# Substitutions in a nanobody against an Ahniella affigens ATPase

The target is an ATPase from Ahniella affigens, possibly a single domain of it: MTHSLTIERRLPGPLERVWRYVADSELRSQWLAAGDLVPKPDAALELVWRNDQLSEATDLRPAGFAEVSSAVCTILSIEPPRHLRFDWPGVGEVTIDLSESSAGVLLRLTHRAIPNLAMRHMVGAGWHAHLDILVALIDGTQAPSFWSHWQTLKRQYESAANT

The starting nanobody, numbered sequentially rather than by an antibody scheme: QVQLVESGGGSVQAGGSLRLSCAASGTTGSIAVIGWFRQAPGKEREGVAALMLMFGLSYYADSVKGRFTVSLDNAKNTVYLQMNSLKPEDTALYYCAAVRVIRSDDPFSKDYDYWGQGTQVTVSA

Computed backbone of the complex, before any changes:
Amino acid sequence: MTHSLTIERRLPGPLERVWRYVADSELRSQWLAAGDLVPKPDAALELVWRNDQLSEATDLRPAGFAEVSSAVCTILSIEPPRHLRFDWPGVGEVTIDLSESSAGVLLRLTHRAIPNLAMRHMVGAGWHAHLDILVALIDGTQAPSFWSHWQTLKRQYESAANT
Amino acid sequence: QVQLVESGGGSVQAGGSLRLSCAASGTTGSIAVIGWFRQAPGKEREGVAALMLMFGLSYYADSVKGRFTVSLDNAKNTVYLQMNSLKPEDTALYYCAAVRVIRSDDPFSKDYDYWGQGTQVTVSA
């Protein structure tokens, strides 16, 4: 049995600015993970997380987490500036779609084929926390500190699944 | 490349505790999973515990749940296996293993890239 999730965020535009935060390694590292993105199908995408850098100095990394984590993903499809889909081995398949409206840019993130419920809680809280930081960056507001925000969200995801 | 060295094995009476260490060296920054495996005489190697380092997510074989705990010390690049309430059935050679890329949704798949030499745990009745 596999699991899936979808998270949406509304962001100020323009679309091309939001896309740069997905596609550019330096900009993406400010809310998610570093890694050069070659925009073609079947290219490797190595994502490198340093979540301490997304956290205030007093917001300590929980026990059991590596200081630096990485994943070698594969791009399945990409259509700049609107669409990225990649495979994350052992964790699932991620799709990021951007669309414009009069209200700004809608970012839709879908993560499918998550192998178990424990991982769904982890990646759900992870995407939620990372996307909250992205929204704060683009809005020019104070971002939440990653580790404490993630832990609060994880508890919420766990409670919702148990009901 | 990655080198893994286990330590902390020994002999203990049933009900006792031991803490195993898996010290990692080399290019360790991209390790995704560290797993503990064991092999008793005449048996196949089996998974015991695993830690997904990106998610801080621990997995345990049913036979050890509630008795064993895996943890990480980032400063020492060391993963620990705390073994409590030990039973004679836990007697085995214990190995740590590491993989850079998750290739299976089963953390106890033996498809790991790097393996230590093992440390012996002996539990007497």

All structures and binding effects here are computed, and none has been tested experimentally.

## M54L and I102N

The binder's M54, in CDR2, nestles against target W49, S69, S70 and W88, while I102 in CDR3 meets target G90. Does the M54L/I102N variant bind more tightly or more loosely than the start?

Far more loosely, the prediction says. No reliable pose emerges. Branched leucine may fit less well than flexible methionine, or asparagine may sacrifice a nonpolar contact.

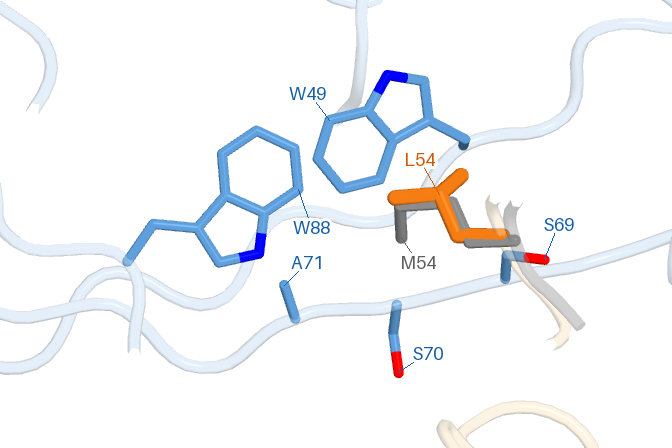
M54L, with the old side chain gray, the new one orange, and target W49, S69, S70, A71 and W88 blue. Only one of the repeated predictions is pictured each time, with dashes for its possible hydrogen bonds; the description keeps to bonds found in a majority of the models.

## L53I and I102F

In CDR2, L53 rests on target A66, and their backbones share a hydrogen bond. Is there any benefit from L53I together with I102F, beside target G90?

None: the pair is a large predicted liability. Its placement is uncertain, but branching near the backbone at 53 or a ring at 102 could crowd the interface.

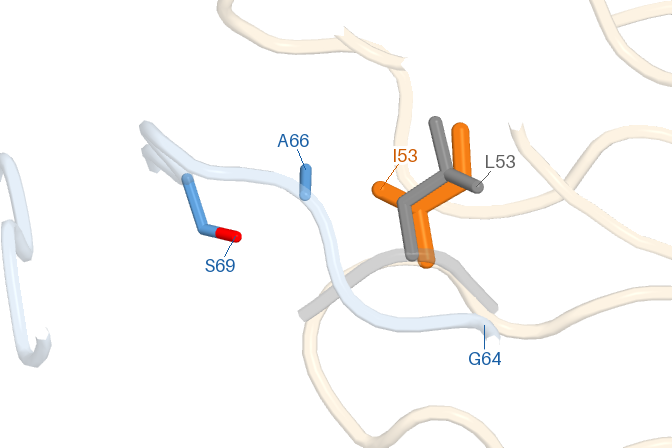
L53I beside target G64, A66 and S69.

## L53K, F55Y and G56L

Along CDR2 from L53, F55 lies against target W88, V91, M122 and V123, and G56 grazes target G64 and F65. Would L53K, F55Y and G56L hurt the binder's grip?

Yes, predicted binding weakens sharply, leaving no dependable pose. Added charge, a hydroxyl in a greasy patch and the loss of glycine's flexibility are all plausible causes.

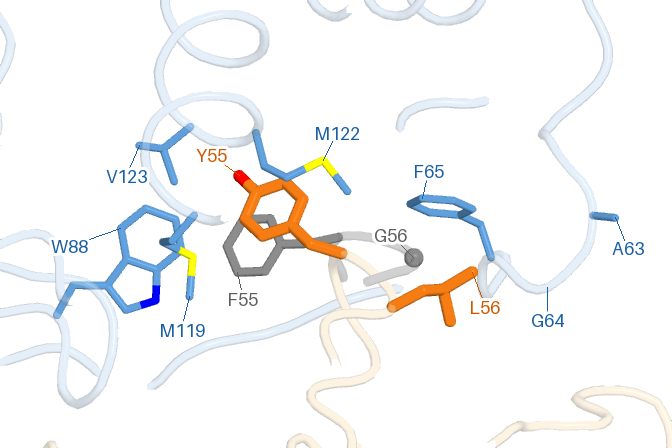
F55Y and G56L near target G64, F65, W88, M122 and V123.

## T28I, M54A and I102F

T28 in CDR1 has no lasting target contact, whereas M54 reaches target W49 and W88, and I102 touches target G90. How does T28I/M54A/I102F stack up against the start?

Far behind in modeled binding. Its contacts are unresolved, though alanine is probably too short to reach both tryptophans. The other substitutions may also contribute.

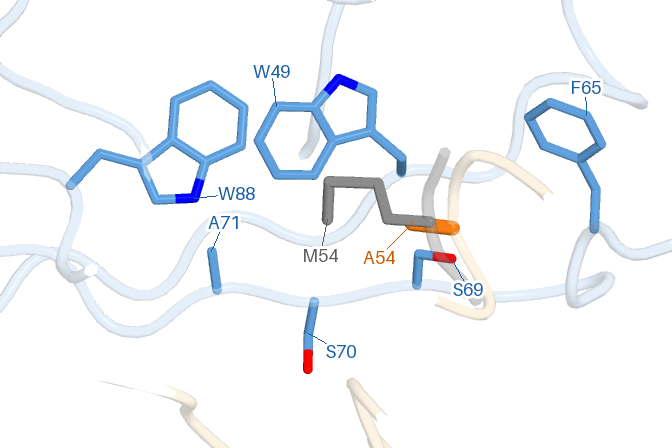
M54A laid onto the earlier pose, among target W49, S69, S70 and W88.

## L51I and V101W

L51 in CDR2 only brushes target G64, while V101 in CDR3 sits against target V72 and P89. Is L51I/V101W an upgrade?

No, it is a steep predicted downgrade, with no convincing placement. Tryptophan may be too large for valine's spot, although L51I could also disturb CDR2.

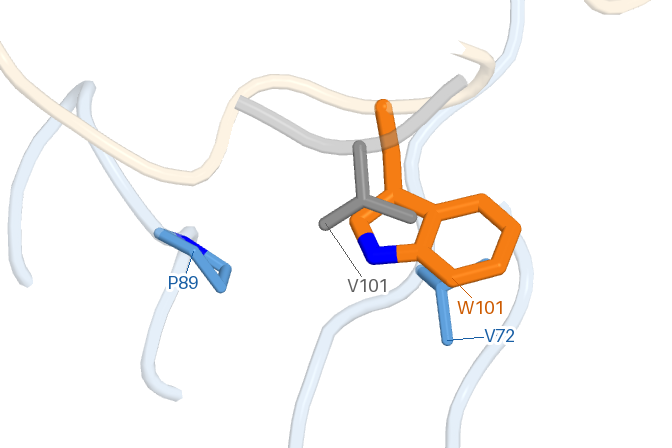
V101W beside target V72 and P89.

## L53K and D106E

L53 contacts target A66, and CDR3's D106 has no regular partner on the target. Do L53K and D106E tighten or loosen binding?

They are expected to loosen it greatly, and the pose is unsettled. Since D106E is a conservative change, lysine is the likelier culprit, bringing charge to a nonpolar contact.

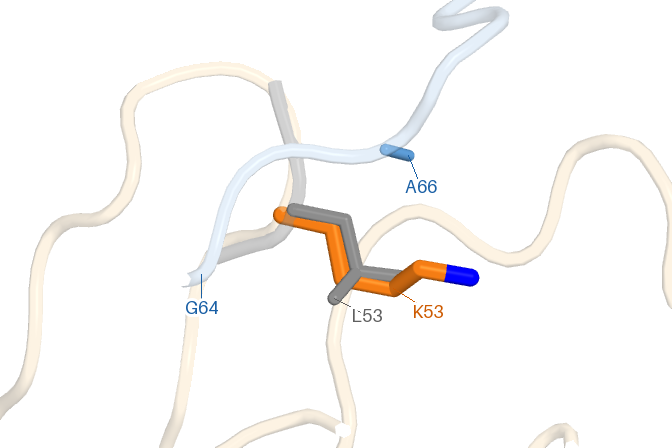
L53K beside target G64 and A66.

## F55P and L57R

F55 covers the target's hydrophobic patch around M122, and its CDR2 neighbor L57 touches target A118 and M122. Would F55P and L57R hurt the grip?

Yes, severely, by the prediction. No trustworthy complex forms. Proline removes the aromatic ring and constrains the backbone, while arginine adds charge, so either could spoil this patch.

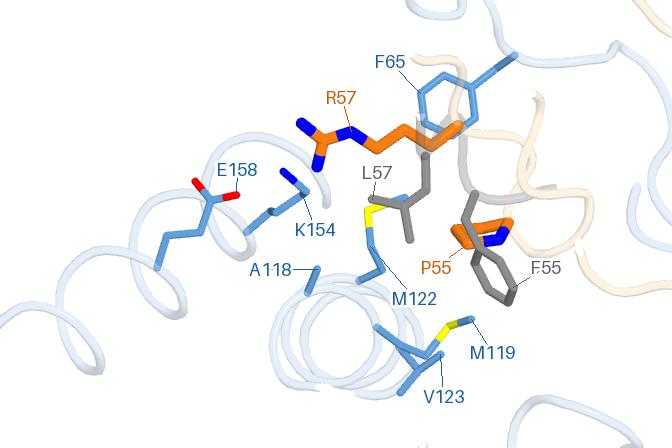
F55P and L57R near target A118, M119, M122 and V123.

## I31L and L53A

I31 in CDR1 makes no persistent target contact, while L53 holds target A66 through packing and a backbone hydrogen bond. How does I31L/L53A compare with the start?

Far ahead in predicted binding, making it the best design so far. Both substitutions carry forward. A53 keeps both interactions with A66, and L31 still lacks a steady contact, so these contacts don't explain the gain. Alanine may let CDR2 settle more comfortably, or L31 may help shape CDR1.

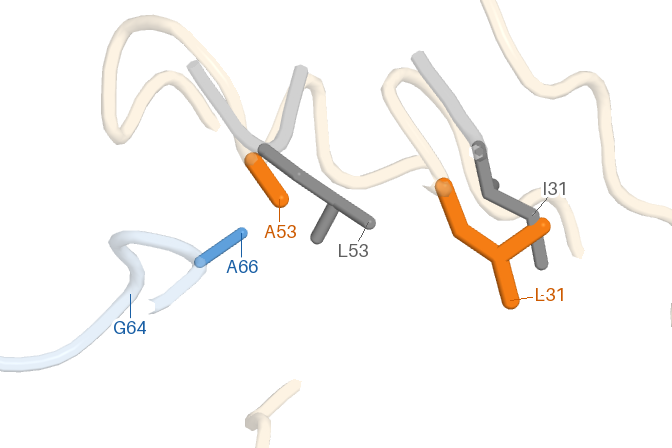
L53A and I31L, with target G64 and A66.

## S30D, G56E and S104Y

These binder positions only skim the target: S30 in CDR1 at V68 and S70, G56 at G64 and F65, and S104 in CDR3 at G90. Any benefit from S30D, G56E and S104Y?

None, and the computed penalty is large. No clear pose remains. Lightly touching positions may still lack room for charged or bulky side chains.

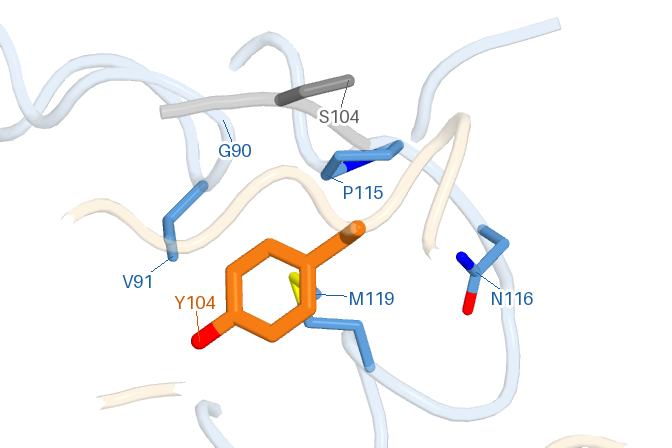
S104Y laid onto the earlier pose, near target G90, V91, P115 and N116.

## G29S, R100G and R103F

G29 in CDR1 has no stable contact. In CDR3, R100 grazes target S70, and R103 grazes target P89 and G90. Would G29S, R100G and R103F weaken the grip?

Yes, modeled binding falls. S29 touches target V68 and hydrogen-bonds through its backbone to S70, but G100 and F103 find no steady partners. Other contacts shift: binder S104 replaces D105 against target P115, while binder L57 and V101 lose target A118 and V72, respectively. Removing the arginines may reshape CDR3.

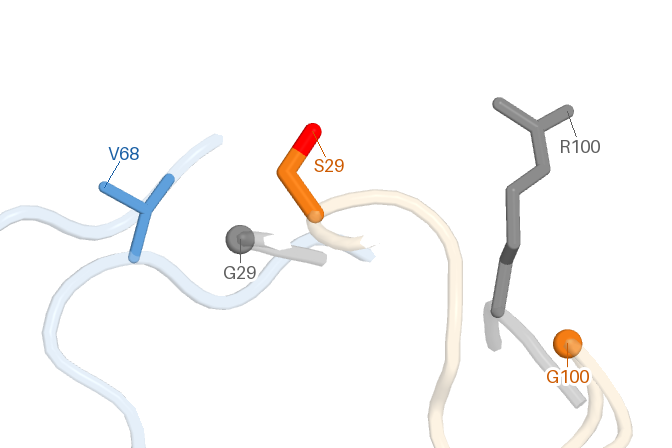
G29S and R100G, with target V68.

## M52I and V101Q

M52 in CDR2 leans on target M119, and V101 now lies against target S70, A71 and V72. Is M52I/V101Q an upgrade over the best design so far?

Yes, it is a predicted upgrade, and both substitutions stay. I52 only brushes M119, while Q101 touches A71 and V72 and hydrogen-bonds to the V72 backbone. That bond, which valine's side chain cannot make, may outweigh the reduced packing, though neither substitution is tried alone.

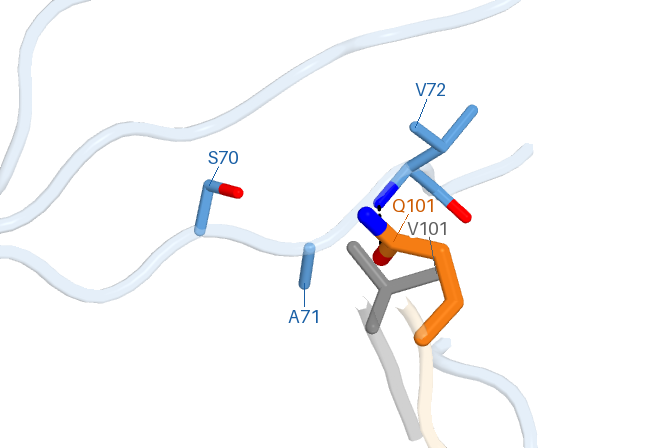
V101Q beside target S70, A71 and V72.

## T27I, T28I and A32G

In CDR1, T27, T28 and A32 all lack consistent target contacts. How does T27I/T28I/A32G stack up against the best design so far?

Ahead in computed binding, so all three carry forward. I27 now rests on target V68, while I28 and G32 remain without steady partners. Binder G29 gains a backbone-to-backbone hydrogen bond with target S70, and binder S104 bonds to target N116.

Meanwhile, binder S30 loses its hydrogen bond to the V68 backbone, and Q101 trades its A71 contact and V72 bond for packing against target P89. A new hydrophobic contact and a more flexible CDR1 may together favor this arrangement.

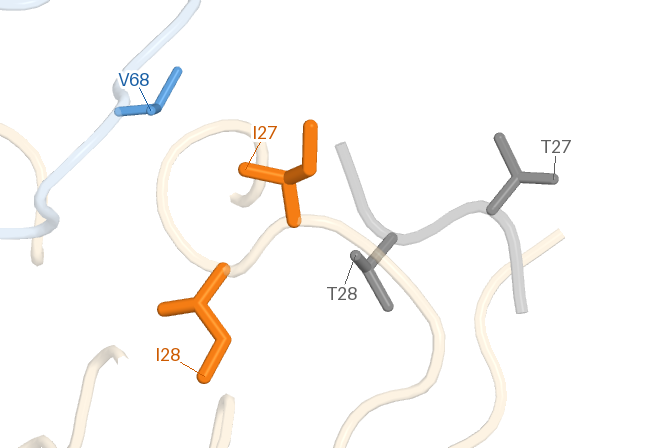
T27I and T28I with target V68, the old binder laid onto the new pose.

## A53S and Q101M

Binder A53 sits against target A66, and Q101 against target P89. Does A53S/Q101M bind more tightly or more loosely than the best design so far?

Much more loosely, as modeled, with no credible pose. Serine's hydroxyl may disrupt the close approach to A66, or position 101 may miss glutamine's polar tip.

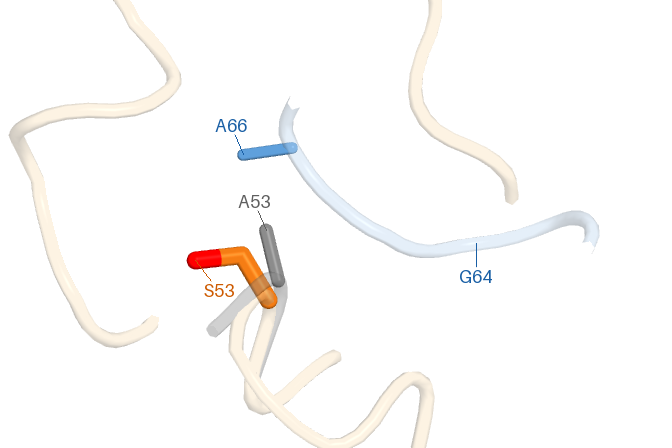
A53S laid onto the earlier pose, beside target G64 and A66.

## A53K, L57Y and I102Y

Binder A53, L57 and I102 currently touch target A66, M122 and V91, respectively. Is anything gained from A53K, L57Y and I102Y?

No, they are a major predicted liability. The new contacts cannot be assigned, but each substitution puts a larger, more polar group at a nonpolar contact, which may prevent a close fit.

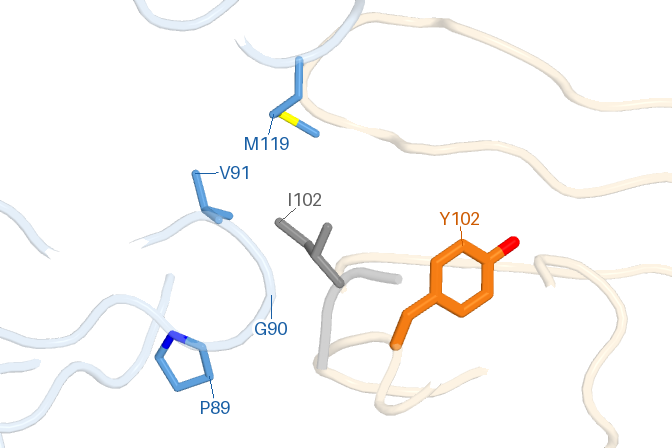
I102Y laid onto the earlier pose, near target P89, G90, V91 and M119.

## S30L and L51Q

Binder S30 lightly touches target S70, as L51 does target G64. Would S30L and L51Q hurt the grip?

Yes, expected binding drops steeply, and the pose becomes uncertain. Such faint contacts don't explain the loss; the substitutions may instead disturb the shapes of CDR1 and CDR2.

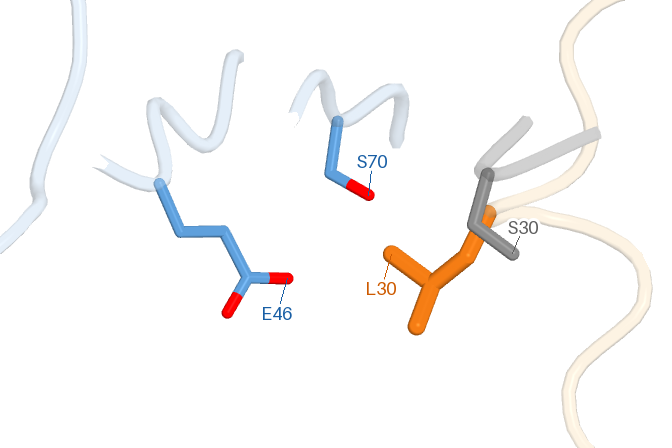
S30L laid onto the earlier pose, near target E46 and S70.

## A53R and M54A

Binder A53 pairs with target A66, and M54 fits among target W49, S69, S70 and W88. Is A53R/M54A an upgrade?

No, it is a large predicted downgrade, without a well-defined pose. Arginine may crowd A66, while alanine probably leaves a gap beside the tryptophans.

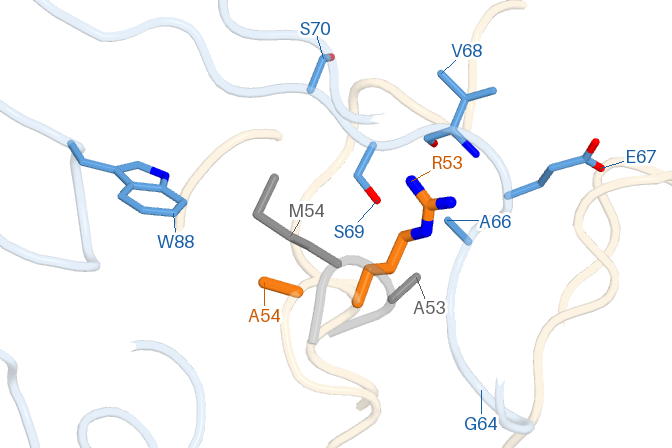
M54A and A53R laid onto the earlier pose, near target A66, S69, S70 and W88.

## What this target wants from a binder

The best design overall carries T27I, T28I, I31L, A32G, M52I, L53A and V101Q. It has a confidently modeled interface and is predicted to bind far better than the start.

Its sequence: QVQLVESGGGSVQAGGSLRLSCAASGIIGSLGVIGWFRQAPGKEREGVAALIAMFGLSYYADSVKGRFTVSLDNAKNTVYLQMNSLKPEDTALYYCAAVRQIRSDDPFSKDYDYWGQGTQVTVSA

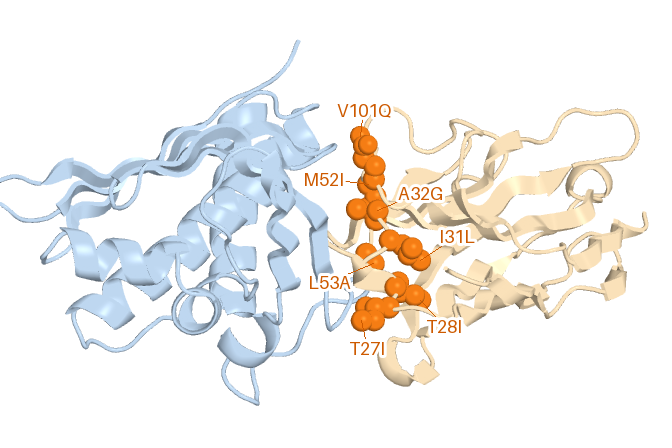
The whole final complex, with the target pale blue, the binder pale orange and side chains that differ from the start as orange spheres.

The predictions favor an interface built around the binder's CDR2: small, nonpolar alanine at 53 against target A66, flexible methionine at 54 against target W49 and W88, and phenylalanine at 55 against target W88, V91, M119, M122 and V123. In the framework, L72 touches target A66, and N74 hydrogen-bonds to the backbone of target F65 and E67.

Around that core, they favor aliphatic side chains at binder 27, 57 and 102, facing target V68, M122 and V91. Binder Q101 meets target P89, while G29 and S104 supply hydrogen bonds.

They disfavor variants with charged or polar residues at 53, replacements for M54, F55 or G56, or aromatic rings at 101 or 102. Every variant combines substitutions, so these preferences at single positions remain inferences.